Engineer: The target is an archaeal DUF59 domain-containing protein, with the sequence MATSEQTLQKIKETPYPRPLYAIAIEIKADWKNPSIHAVPYLDVLAVLPSIDSQYGLDSGSTIVVYFLSNALTWRGETARRIKEELNKMLKEVGEIDRVSTSVY

The starting antibody Fv is VH: QVQLQQPGAELVKPGASVKLSCKASGYTFTNSDIHWVKQRPGRGLEWIGRILALSGKAAYNEKFKSKATLTVDKPSSTAYMALSSLTSADSAVYYCARVLLYGPETIDYWGQGTTLTVSS VL: QAVVTQESALTTSPGETVTLTCRSSTGAVTESNYANWVQEKPDHLFTGLIGGTTDRLPGVPARFSGSLIGDKAALTITGGQTEDEAIYFCALWFILYFVFGGGTKLTVL

How does it sit?

Analyst: All structures and outcomes here are computed, not measured. Residues are numbered sequentially along each chain, with binder residues marked VH or VL. CDR-H2 lies against the target's helical T62 and V65 and its loop residues E95, I96 and V99. VH R50 forms a salt bridge with target D58, CDR-H3 reaches target N70, and both chains touch target Y66.

Engineer: The first trial is VH L52F. The CDR-H2 leucine packs against target T62 and V65.

Analyst: It is computed to be strongly unfavorable, and no reliable binding pose emerges. The ring may be too bulky to fit against the helix.

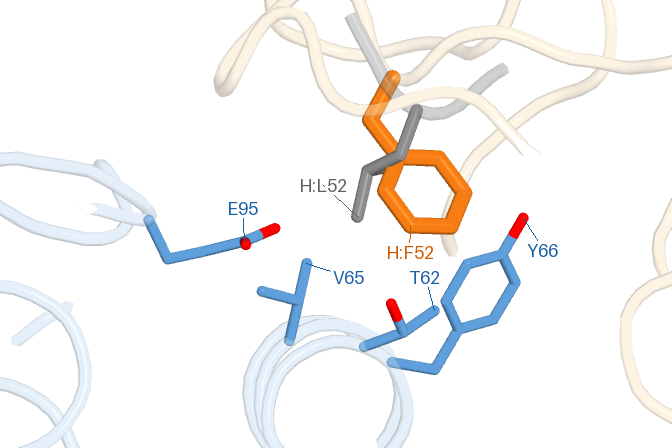
VH L52F near target T62, V65, Y66 and E95, with the old side chain gray, the new one orange and target residues blue. Throughout, dashed lines are the polar contacts of just the one model drawn; the text goes by what most predictions agree on, which may be fewer bonds.

Engineer: What about VH L52E, at that same contact?

Analyst: This is also computed to be strongly unfavorable, with no dependable pose. Burying a charge against a largely nonpolar patch is probably costly.

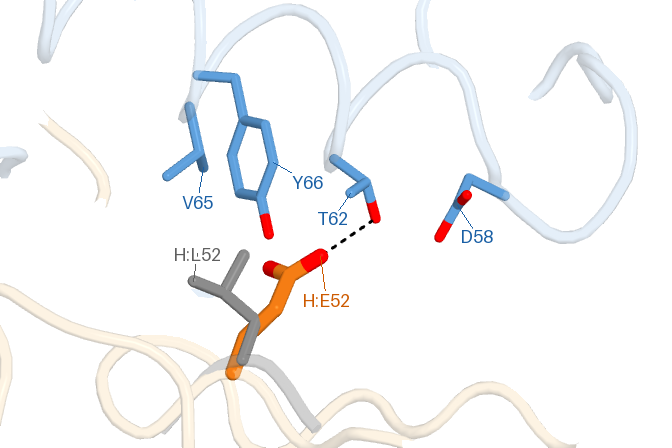
VH L52E beside target D58, T62, V65 and Y66.

Engineer: Next is VH D33Y+R50H+G103R. D33 in CDR-H1 and R50 hydrogen-bond to target Y66, R50 also pairs with target D58, and the G103 backbone bonds to target N70.

Analyst: The combination is computed to be strongly unfavorable. The pose becomes uncertain. Crowding or a lost salt bridge could be responsible, but the mutations cannot be separated.

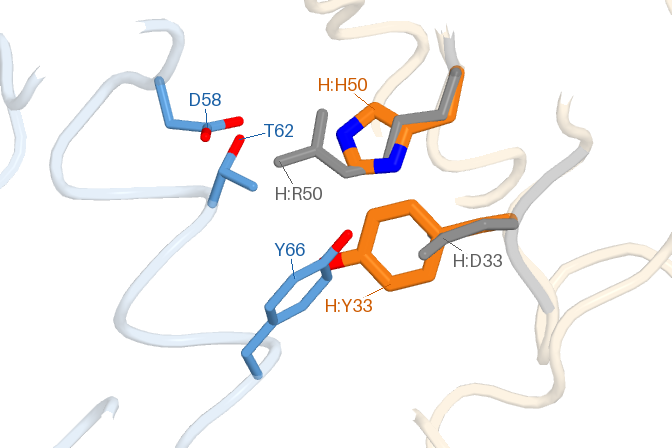
VH R50H+D33Y laid onto the earlier pose, with target D58, T62 and Y66.

Engineer: And VH L54I+Y102P+E105P? L54 contacts target V65, I96 and V99. In CDR-H3, Y102 grazes target S69 and N70, and E105 hydrogen-bonds to target Y41.

Analyst: That is computed to be about neutral, so the start remains the working design. The new residues make only glancing contacts. VH L52 gains target Y66, while VH L101 loses its backbone bond to target N70, so gains and losses may cancel.

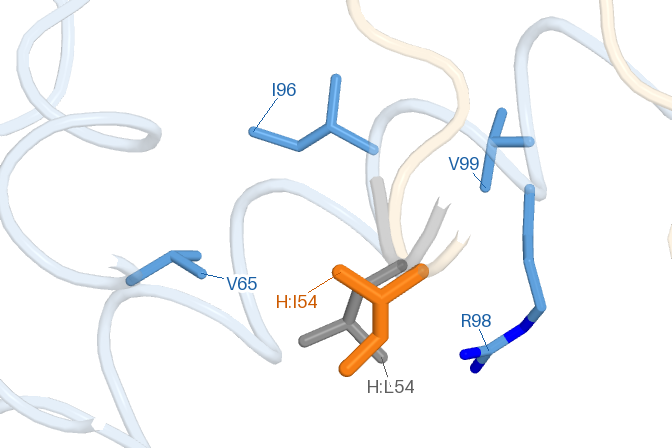
VH L54I with target V65, I96, R98 and V99.

Engineer: What does VH L54I do alone, at that nonpolar patch?

Analyst: It is computed to be favorable and enters the working design. Isoleucine keeps target I96 and V99 but gives up V65. VH L52 and E105 now pack against target Y66, and VL W93 hydrogen-bonds to target Y41. The branch nearer the backbone may seat the loop better, and the prolines seem to have masked that benefit.

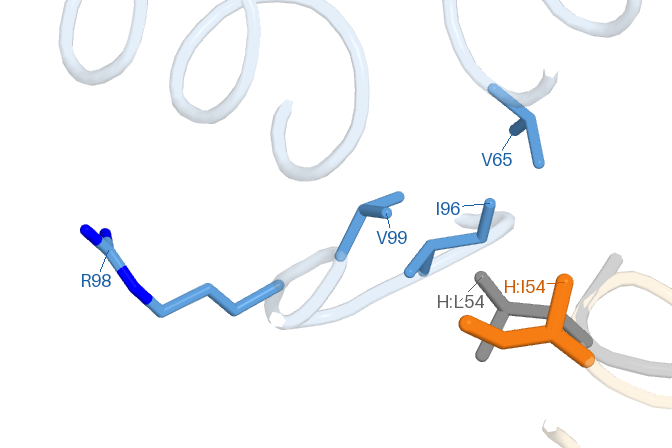
VH L54I among target V65, I96, R98 and V99.

Engineer: Then comes VH I54L+A58G+Y102P. I54 rests on target I96 and V99, A58 has no steady contact, and Y102 skims target S69 and N70.

Analyst: This set is computed to be unfavorable. Leucine touches the same partners, glycine brushes target L57, and proline meets target N70. VH L101 again loses its backbone bond, as in the earlier trial with Y102P. That loss and the undoing of a helpful mutation may both contribute.

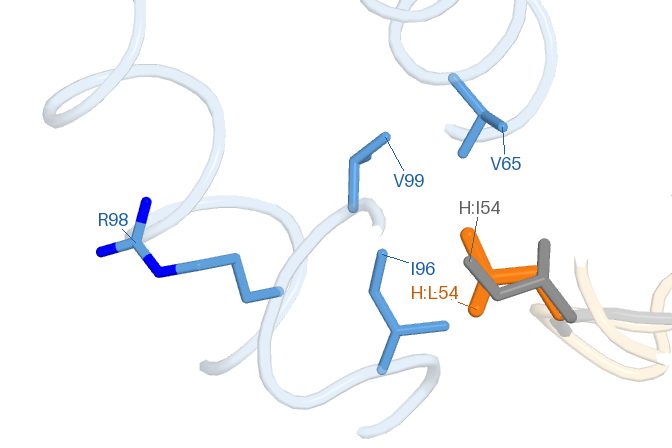
VH I54L facing target V65, I96, R98 and V99.

Engineer: How about VH R50S+I54H+S55P? R50 pairs with target D58, while I54 and S55 both touch target I96.

Analyst: The result is computed to be strongly unfavorable. The pose shifts: serine hardly reaches target D58, histidine makes only faint contacts, and proline lands on target L90 and V93. Losing the salt bridge and nonpolar packing together plausibly unseats CDR-H2.

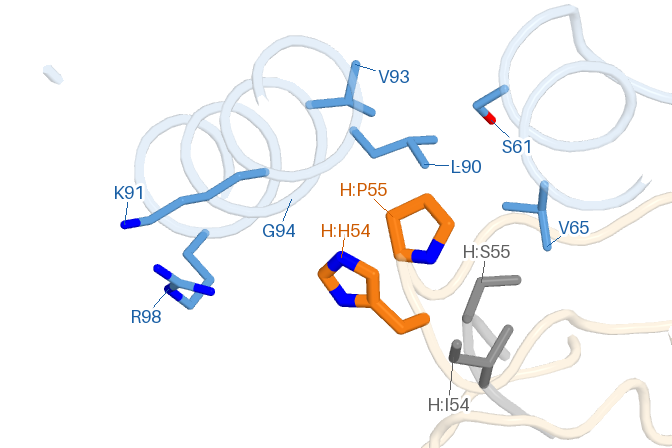
VH I54H+S55P with target S61, V65, L90, K91, V93, G94 and R98.

Engineer: Now VH R50K + VL W93F+I95T. R50 bridges to target D58. In CDR-L3, W93 bonds to target Y41 and packs on Y66, and I95 touches target P40 and Y41.

Analyst: These are computed to be roughly neutral and are not kept. Lysine preserves the salt bridge and hydrogen-bonds to target Y66, suggesting that either positive side chain can serve. The new VL residues only brush target Y41, though VL L96 moves against it.

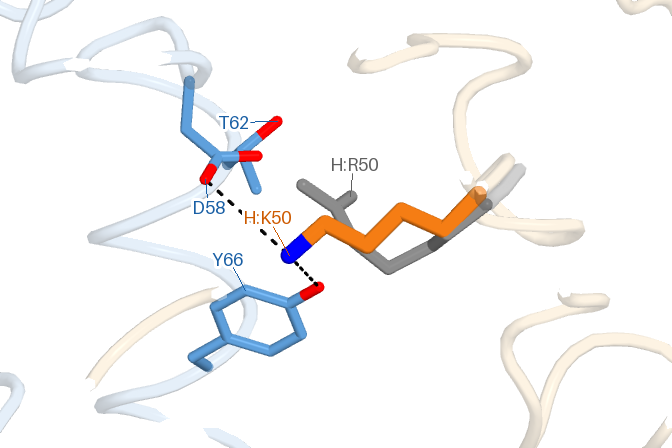
VH R50K beside target D58, T62 and Y66.

Engineer: What of VH L52N? The leucine now touches target T62, V65 and Y66.

Analyst: It is computed to be strongly unfavorable. Asparagine scarcely meets target V65, and VH S55 loses target I96. Together with phenylalanine and glutamate, this suggests the site needs both leucine's size and its nonpolar character.

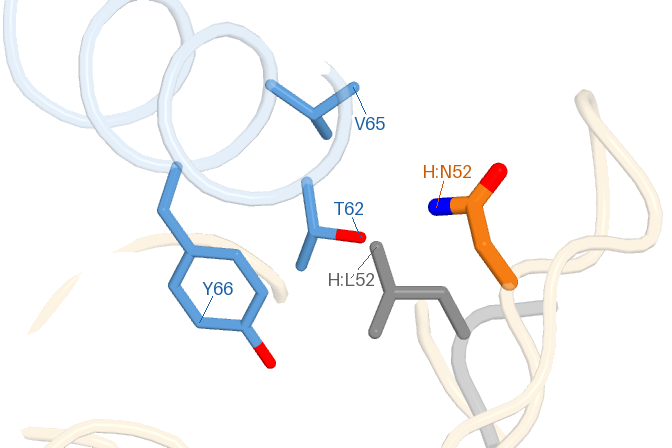
VH L52N with target T62, V65 and Y66.

Engineer: And VH A59V, where the CDR-H2 alanine sits against target L57?

Analyst: Valine is computed to be unfavorable. It keeps target L57 and adds D58. The extra contact may crowd an aspartate that serves a salt bridge.

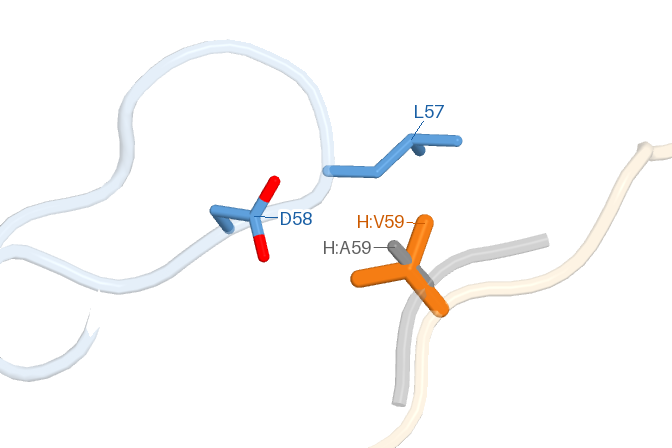
VH A59V next to target L57 and D58.

Engineer: Take VH L101F. This CDR-H3 leucine packs on target V65 and Y66, and its backbone bonds to target N70.

Analyst: That mutation is computed to be unfavorable. The ring keeps target Y66 and the backbone bond but trades V65 for S69, and VH E105 leaves target Y66. Swapping a nonpolar partner for a polar one probably suits it poorly.

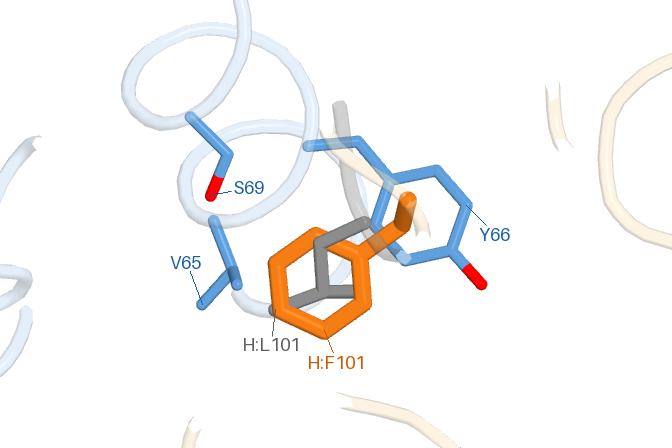
VH L101F with target V65, Y66 and S69.

Engineer: Next, VH Y102E+P104A + VL E31T. Y102 grazes target S69 and N70, P104 packs against target H37, and E31 in CDR-L1 has no steady partner.

Analyst: The set is computed to be favorable and joins the working design. Alanine packs on target Y66, glutamate stays peripheral, and threonine makes no lasting contact. VH E105 switches its hydrogen bond from target Y41 to H37, and VL Y34 switches from target H37 to the I36 backbone. Removing proline may let CDR-H3 resettle, but no mutation can be credited alone.

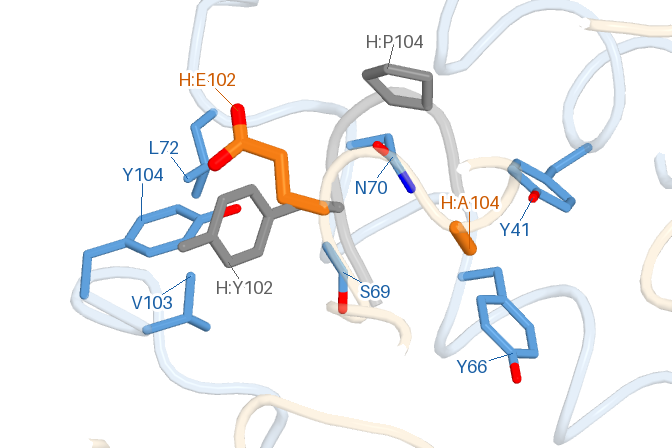
VH Y102E+P104A with target Y41, Y66, S69, N70, L72, V103 and Y104.

Engineer: What about VH K57F+A59Q+E102D? K57 forms a salt bridge with target E95, A59 touches target L57, and E102 skims target S69, N70 and L72.

Analyst: It is computed to be strongly unfavorable, leaving no trustworthy pose. Phenylalanine cannot keep the salt bridge, and glutamine enlarges a position where valine already hurt. Either could matter.

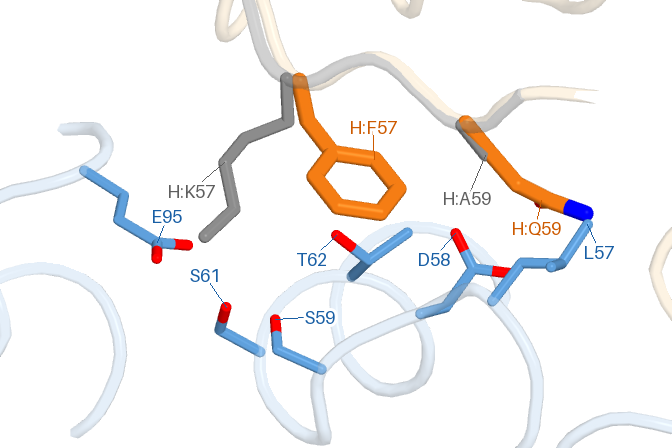
VH K57F+A59Q laid onto the earlier pose, with target L57, D58, S59, S61, T62 and E95.

Engineer: And VH D33F+L100I+E102K? D33 bonds to and packs against target Y66, L100 has no steady contact, and E102 lies at the edge.

Analyst: These are computed to be strongly unfavorable, with the pose unresolved. Both trials placing a ring at VH 33 fare badly, hinting at crowding, though the charge reversal at VH 102 could also contribute.

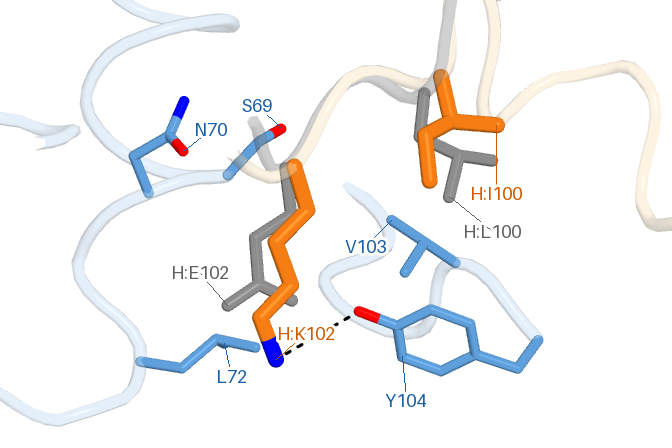
VH E102K+L100I near target S69, N70, L72, V103 and Y104.

Engineer: Consider VH L52F+I54L + VL Y34I. L52 touches target T62, V65 and Y66, and I54 touches target I96. Y34 bonds to the target's I36 backbone and packs on P40.

Analyst: The outcome is computed to be strongly unfavorable, and no convincing pose forms. VH L52F did that alone earlier, so this says little about the others.

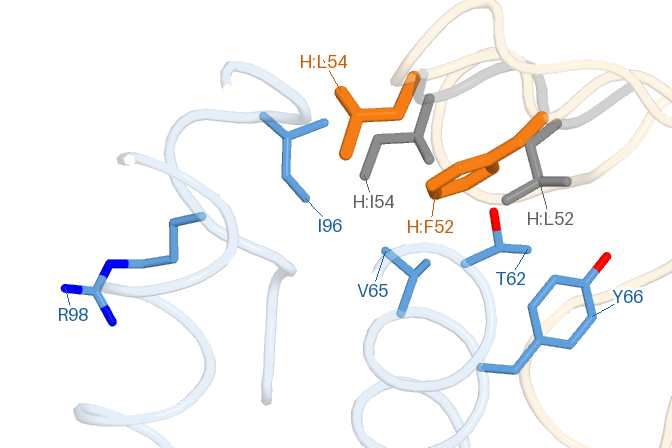
VH L52F+I54L with target T62, V65, Y66, I96 and R98.

Engineer: What does VH D33A do, given the aspartate's hydrogen bond and packing with target Y66?

Analyst: It is computed to be favorable and is carried forward. Alanine hardly touches target Y66. VL Y34 regains target H37 and VH S55 regains target E95, while VH A104 and E105 lose contacts. The hydrogen bond may not have repaid the cost of partly burying a charge, and a small side chain avoids that without adding bulk.

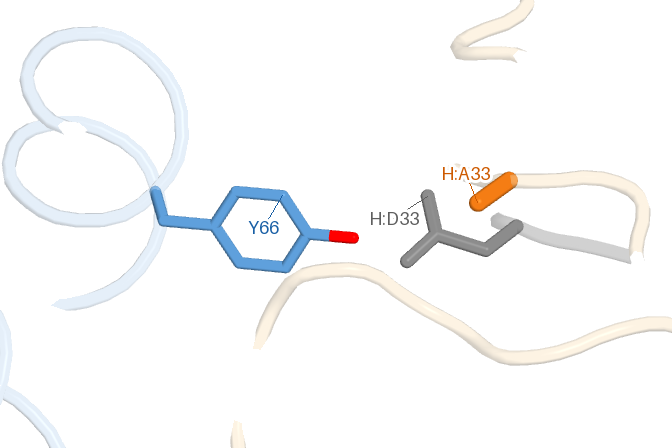
VH D33A beside target Y66.

Engineer: Which design is best overall?

Analyst: The one carrying VH D33A+L54I+Y102E+P104A + VL E31T. It is computed to be far more favorable than the start, with a confidently predicted interface. Its sequence is VH: QVQLQQPGAELVKPGASVKLSCKASGYTFTNSAIHWVKQRPGRGLEWIGRILAISGKAAYNEKFKSKATLTVDKPSSTAYMALSSLTSADSAVYYCARVLLEGAETIDYWGQGTTLTVSS VL: QAVVTQESALTTSPGETVTLTCRSSTGAVTTSNYANWVQEKPDHLFTGLIGGTTDRLPGVPARFSGSLIGDKAALTITGGQTEDEAIYFCALWFILYFVFGGGTKLTVL

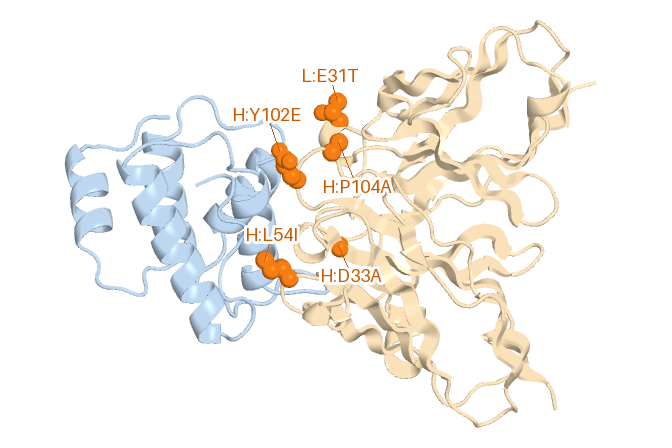
The final complex, with the target pale blue, the binder pale orange and side chains that differ from the start as orange spheres.

Engineer: So what does this target want?

Analyst: The predictions favor medium-sized aliphatic side chains on its nonpolar surface: leucines at VH 52 and 101 around target V65 and Y66, and isoleucine at VH 54 against target I96. They favor alanine at VH 33 and 59. Less directly, they support positive charges at VH 50 and 57 for target D58 and E95, and a CDR-H3 backbone that bonds to target N70. VL Y34 and W93 supply hydrogen bonds to target H37 and Y41, though W93 appears replaceable. The predictions argue against rings at VH 52 and 101, polar residues at VH 52, added bulk at VH 59 and, more tentatively, rings at VH 33.